# Minibinder mutations against a TfoX/Sxy family protein

The target was a TfoX/Sxy family protein from Gammaproteobacteria.

Target sequence: MANSDGFISYLVDSIHALGPVQAKRMFGGHGMFLDGLMFALVIDDQIYLKADKLTANHFIQLGLERFTYMKKDKRCYINYYQMPDECLDDNDALVSWCGKAYEVAMRAA

Starting minibinder sequence: MSIREKIERVKELVEQGNPDFLEVAQQILEEAGLEDVKEAYEIMKELAESGRPYSENFKELLQFALHKFEDKIEELENQ

A model of the two together, with the target as the first chain:
Amino acid sequence: MANSDGFISYLVDSIHALGPVQAKRMFGGHGMFLDGLMFALVIDDQIYLKADKLTANHFIQLGLERFTYMKKDKRCYINYYQMPDECLDDNDALVSWCGKAYEVAMRAA
Amino acid sequence: MSIREKIERVKELVEQGNPDFLEVAQQILEEAGLEDVKEAYEIMKELAESGRPYSENFKELLQFALHKFEDKIEELENQ
């Protein structure tokens, strides 16, 4: 497991205001789900938030990077962007950013 | 569940566009040998290429899963 158990527990506890978020193991990390919709990916104790055409520029303007992986020398992407680090110590910001990511997941459902 | 049952479950969940397939697919990657990993991969790949009207959320997850299975197959073939 690439994430620490303490970090996952911290995230789930910190964002309980959104509802009963579930962290599920997947592929060397965790997916964060609410109402059956994945809104965040957590790998190496870094949280990535689901984005779309309406929200991606905000992440880009803040210098936040999209999650990438390598497939045979080719960089591949999914539409999850780094959350700002300062959110981890600001519960209202953490809930707000995760809530926006959940709204993205709802639009894409 | 046996590995065979997990492969059938992954097929069902991917046919449905249900992201719960990720958890079962993870178990296959952790537990199965090369032949079973390849079988699950081919099933998911065929469904991904089928033209089914998957949501964009689901297409994204399925492509990520296929990538992880490709990595695992390469790893097992090079042992």

Every structure and every effect on binding described here was predicted by computation, not measured.

## Candidate 1: L29S

L29S, in the binder's second helix, left the modelled interaction about as strong as in the starting design, which remained the baseline. Leu29 had rested against target Phe27, whereas the small, polar serine hardly reached it. Binder Phe69 picked up a contact with the same ring, which may have compensated.

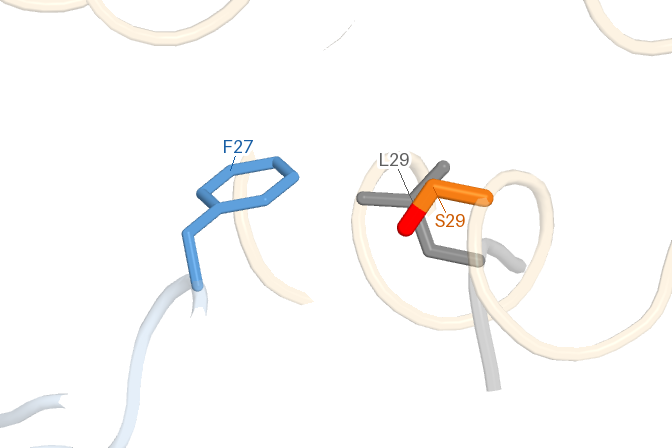
L29S is shown beside target Phe27, with the old side chain gray, the new one orange and the target blue. Dashes in these pictures mark polar contacts in a single prediction; some don't hold up in repeat predictions, and the text doesn't count them.

## Candidate 2: E30P

E30P made no real difference to the modelled interaction and was not kept. Glu30's salt bridge with target Arg25 disappeared, as did the hydrogen bond from binder Gln26 to the backbone of target Phe27. Binder Phe69 again met Phe27, so the losses were perhaps minor or offset.

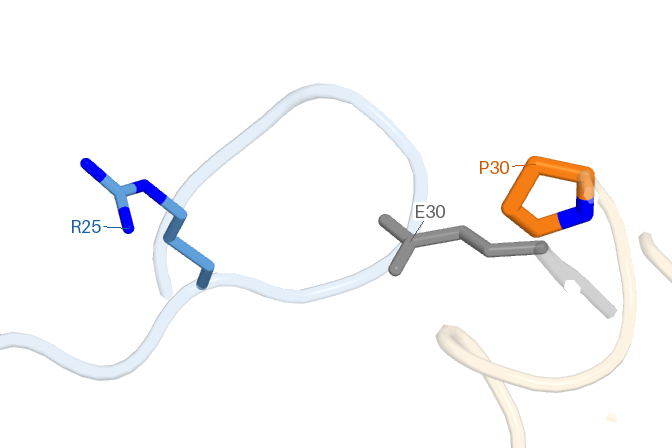
E30P is shown with target Arg25.

## Candidate 3: E74L

With E74L, in the fourth helix, the modelled interaction held steady, and the baseline stood. Glu74 had formed a salt bridge with target Lys72, while leucine found no lasting partner. The charge pair probably contributed little, as is common when water competes for both side chains.

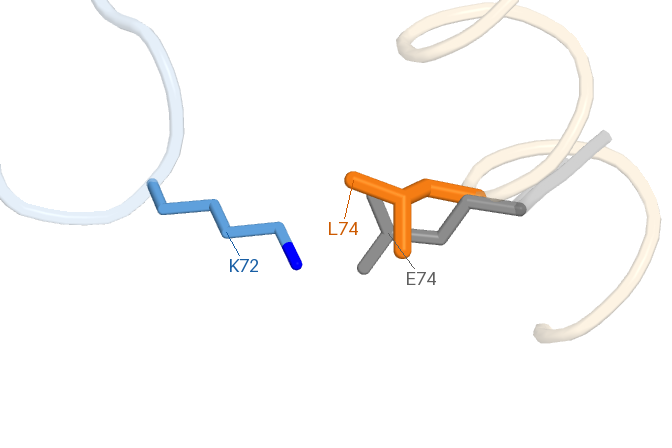
E74L appears beside target Lys72.

## Candidate 4: N57Y and E60W

Together, N57Y and E60W made the modelled interaction far weaker, and both were dropped. In the fourth helix, Asn57 had hydrogen-bonded to target Lys50 and the Ala105 backbone and touched Ala108, while binder Glu60 paired with Lys50's charge. The mutant could not be placed reliably on the target, so crowding by the large rings was only a possible explanation.

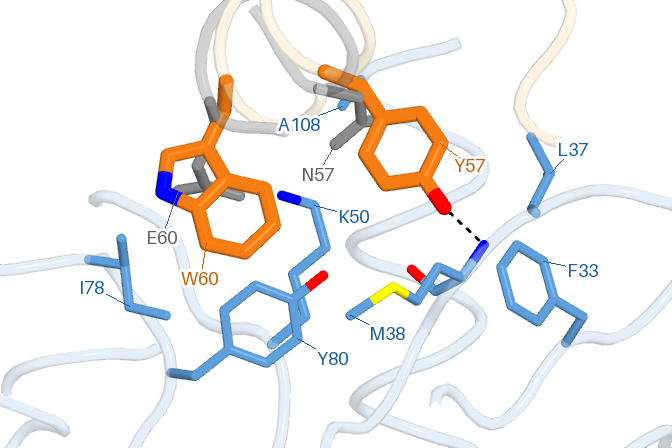
N57Y and E60W are shown among target residues including Met38, Lys50, Ile78, Tyr80 and Ala108.

## Candidate 5: E23P

E23P made the modelled interaction much stronger and gave a new baseline. Glu23, in the second helix, had only grazed target Lys24, whereas proline packed against it. Binder Pro19 and Leu22 also reached target Met38, and binder Leu61 met target Ile78.

In exchange, binder Asn57 left target Ala105 and Ala108, and binder Glu60 lost its salt bridge with target Lys50. Proline's compact, rigid ring may have seated the binder in a way that favored nonpolar packing.

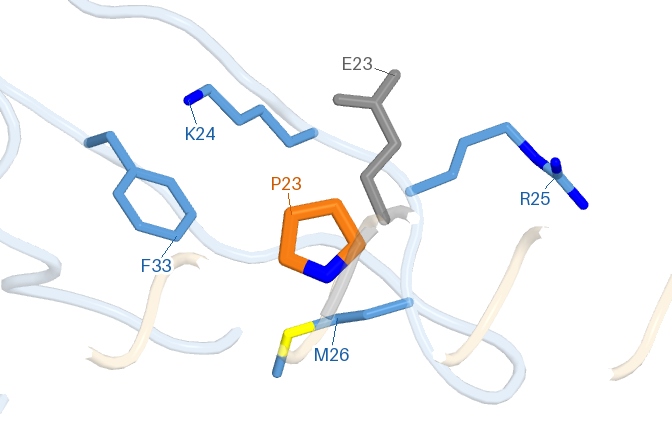
E23P is shown with target Lys24, Arg25, Met26 and Phe33.

## Candidate 6: K68R

The modelled interaction weakened with K68R, so the fourth helix kept Lys68. Both side chains lay against target Phe27, and the contacts did not explain the difference. Arginine preserves the charge, but its broad, flat tip may have fitted less comfortably.

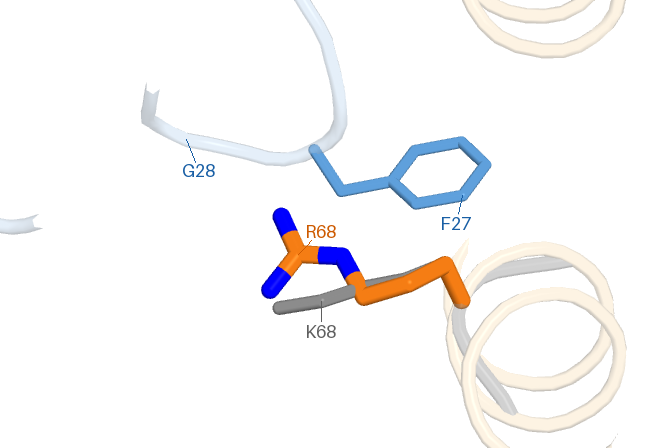
K68R appears next to target Phe27 and Gly28.

## Candidate 7: E60Q

E60Q strengthened the modelled interaction and joined E23P in the baseline. Glu60 had been lying against target Tyr77 and Ile78 and hydrogen-bonding to the backbone of Asn79. Glutamine retained all of this and added a further hydrogen bond to Asn79. With the Lys50 salt bridge already gone, a neutral amide that both donates and accepts hydrogen bonds plausibly suited the site better than a carboxylate.

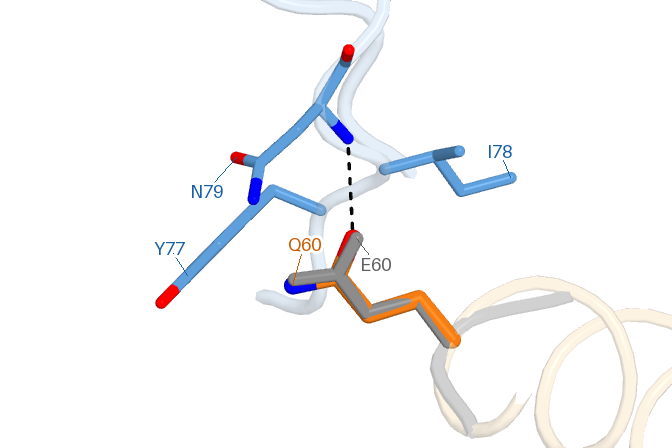
E60Q is shown with target Tyr77, Ile78 and Asn79.

## Candidate 8: Q26V

Q26V left the modelled interaction essentially unchanged and was set aside. Like Gln26, valine sat against target Met26 and Phe27, but it could not hydrogen-bond to the Phe27 backbone. That bond from the second helix therefore seemed dispensable.

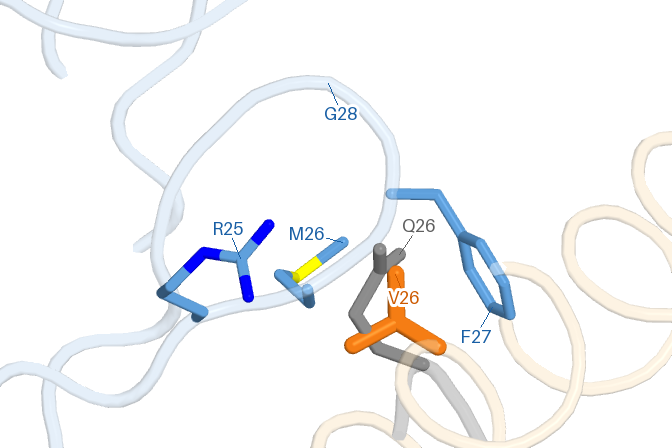
Q26V is shown alongside target Arg25, Met26, Phe27 and Gly28.

## Candidate 9: L22F

A much weaker modelled interaction followed L22F, which was discarded. Phenylalanine touched the same target residues as Leu22, namely Met26, Phe27 and Met38, so no lost partner accounted for the drop. The larger ring may have been too bulky to let the second helix sit close.

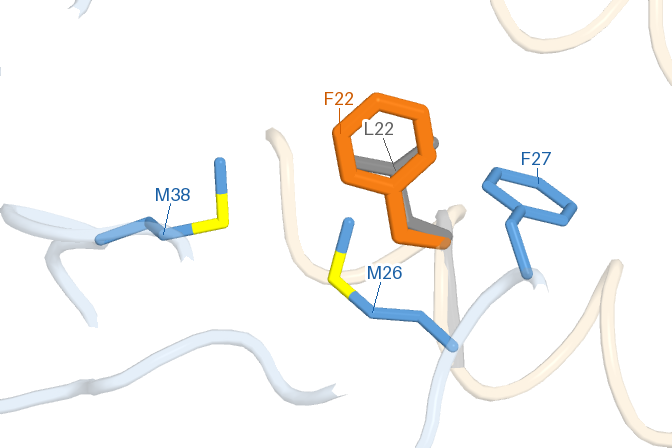
L22F appears with target Met26, Phe27 and Met38.

## Candidate 10: L22I and E30Q

Combining L22I with E30Q sharply weakened the modelled interaction, and neither was kept. Ile22 held target Met26 and Phe27 but lost Met38, and Gln30 gave up the salt bridge with target Arg25. New contacts from binder Pro19, Gln26 and Phe64 did not make up the difference.

Since E30P had removed that bridge without apparent cost, isoleucine's branch near the backbone was the likelier cause, although L22I was not tested alone.

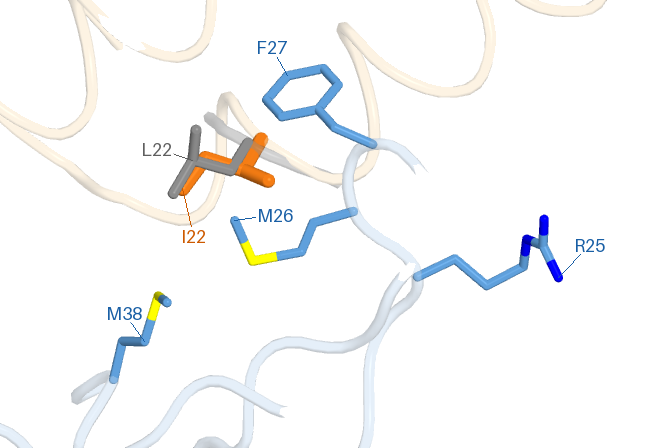
L22I is shown with target Arg25, Met26, Phe27 and Met38.

## Candidate 11: N18H and F64Y

N18H with F64Y produced no appreciable shift in the modelled interaction, leaving the baseline in place. In a binder loop, His18 settled against target Gly36, which Asn18 had only brushed. In the fourth helix, Tyr64 preserved Phe64's packing with target Phe27, Phe67, Tyr69 and Ile78 but lacked its backbone hydrogen bond to Tyr69. Binder Pro19 also met target Phe33, and these small changes may have balanced out.

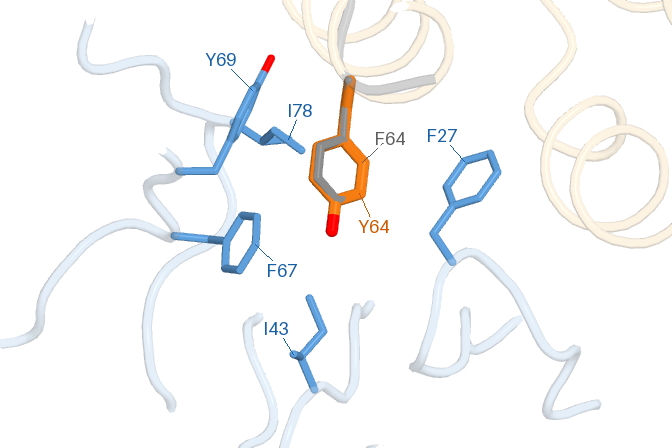
F64Y is shown among target Phe27, Ile43, Phe67, Tyr69 and Ile78.

## Candidate 12: F64Y

On its own, F64Y left the modelled interaction level with the baseline and was not adopted. Tyrosine reproduced Phe64's packing, and this time the backbone hydrogen bond to target Tyr69 survived. The site appeared to tolerate the added hydroxyl without gaining from it.

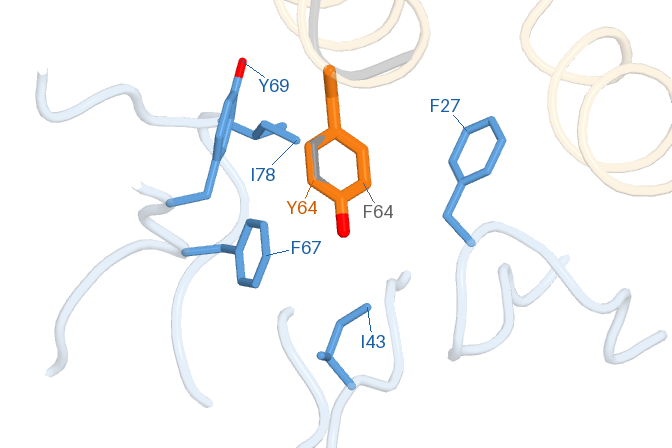
Target Phe27, Ile43, Phe67, Tyr69 and Ile78 are drawn around F64Y.

## Candidate 13: E30P

Repeated on the baseline carrying E23P and E60Q, E30P again had little effect on the modelled interaction and was left out. The salt bridge with target Arg25 vanished, and binder Ala25 lost touch with target Phe27. No compensating contact appeared, which added to the evidence that the bridge was optional.

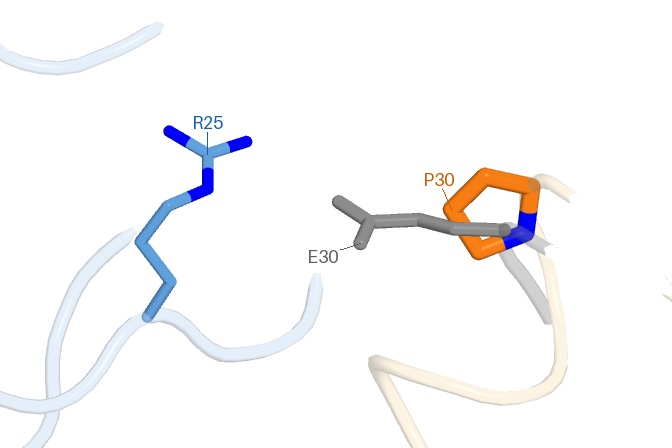
E30P appears beside target Arg25.

## Candidate 14: D20M and E70Y

The modelled interaction stayed much the same with D20M and E70Y, so neither was carried forward. Met20 remained against target Lys24 and Phe33 but could not replace Asp20's salt bridge with the lysine. Tyr70 lost Glu70's bridge with target Lys71 and only skimmed Lys72, while binder Gln26 gained a contact with target Arg25. Neither charge pair seemed essential.

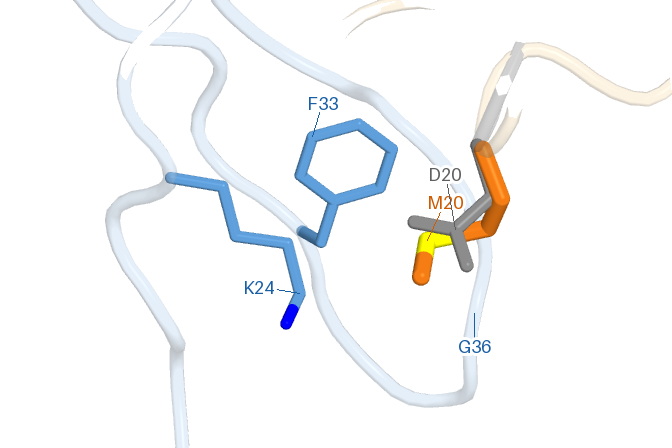
D20M is shown with target Lys24, Phe33 and Gly36.

## Candidate 15: F64M

F64M gave a weaker modelled interaction, and the binder kept Phe64. Methionine still reached target Phe27 and Tyr69, with the backbone hydrogen bond intact, but lost Phe67 and Ile78. Given that tyrosine was tolerated, an aromatic ring probably spanned this hydrophobic patch better than a slender, flexible chain.

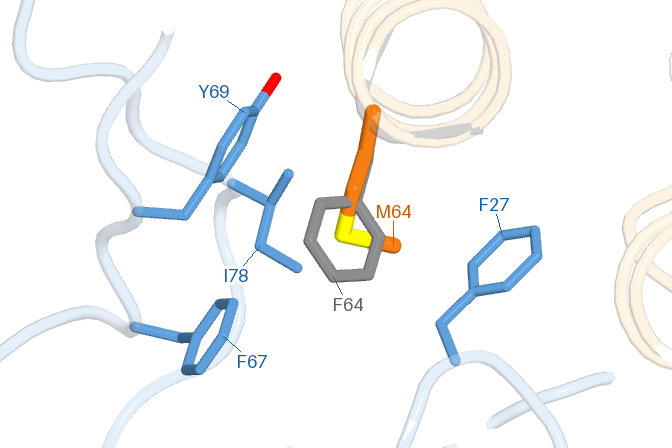
F64M appears among target Phe27, Phe67, Tyr69 and Ile78.

## Candidate 16: N57F

With N57F the modelled interaction became far weaker, and the baseline stood. Phenylalanine traded Asn57's hydrogen bond to target Lys50 for packing against Lys50 and Tyr80, while binder Leu61 came away from target Met38. Both candidates with a ring at position 57 fared poorly, suggesting that a small polar residue suited it better.

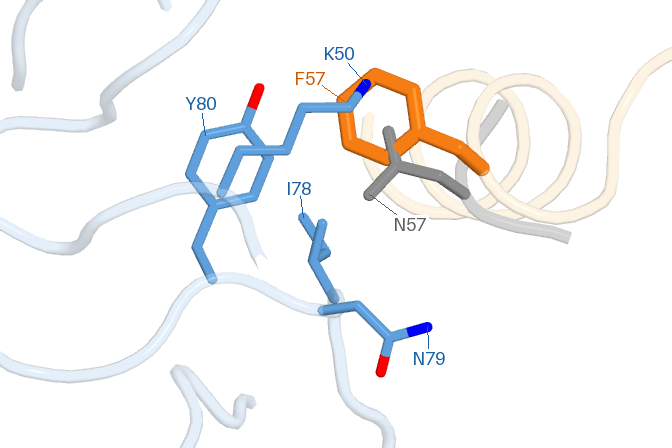
N57F is shown with target Lys50, Ile78, Asn79 and Tyr80.

## Candidate 17: L22A and A65G

L22A and A65G together made the modelled interaction stronger, and both entered the baseline. Ala22 kept Leu22's contacts with target Met26 and Phe27 but not Met38, and Gly65 scarcely reached Phe27, against which Ala65 had rested.

Binder Phe21, Gln26 and Asn57 gained packing with target Phe27, Arg25 and Lys50, respectively. Meanwhile Gln26 stopped packing against Phe27, and binder Leu61 left target Met38 and Ile78. Smaller side chains may have let both helices resettle around Phe27, but neither mutation could be credited alone.

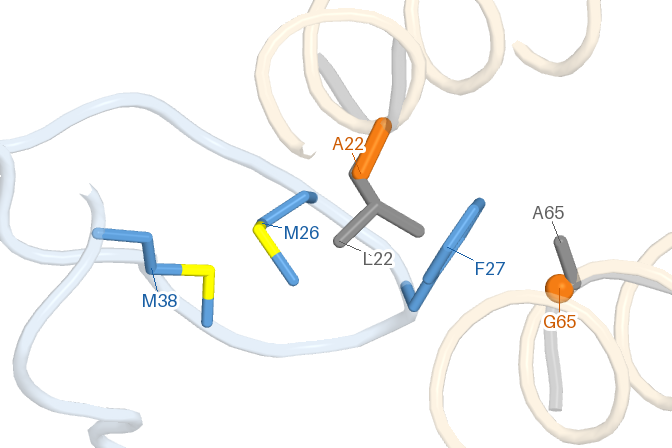
L22A and A65G are shown with target Met26, Phe27 and Met38.

## The resulting design: L22A, E23P, E60Q and A65G

Candidate 17 was the best design overall, with a confidently predicted interface and a far stronger modelled interaction than the starting design.

Final sequence: MSIREKIERVKELVEQGNPDFAPVAQQILEEAGLEDVKEAYEIMKELAESGRPYSENFKQLLQFGLHKFEDKIEELENQ

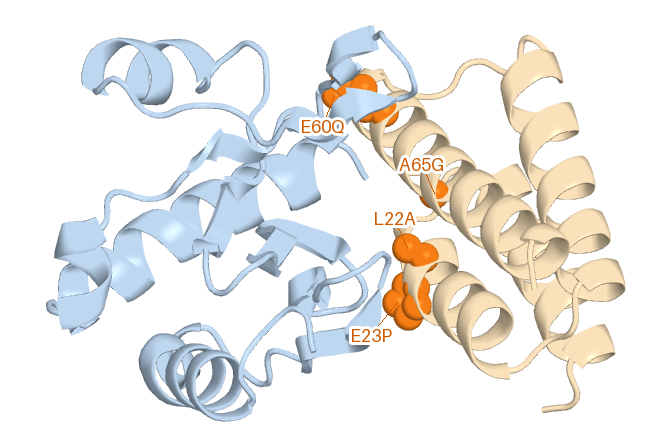
The whole complex shows the target in pale blue and the binder in pale orange, with side chains that differ from the start as orange spheres.

## What the predictions favored

The predictions favored two binder helices gathered around target Phe27, with an aromatic residue at binder position 64 extending across target Ile43, Phe67, Tyr69 and Ile78. They preferred proline at 23 against target Lys24 and Phe33, glutamine at 60 bonding to target Asn79, and a small polar asparagine at 57 beside target Lys50. Alanine at 22 was favored in combination with glycine at 65.

They argued against phenylalanine and probably isoleucine at binder position 22, aromatic rings at 57, methionine at 64 and arginine at 68. Salt bridges from binder positions 20, 30, 70 and 74 could be given up at little predicted cost in the candidates tried, suggesting that this target rewarded a close, uncrowded fit more than charge pairing.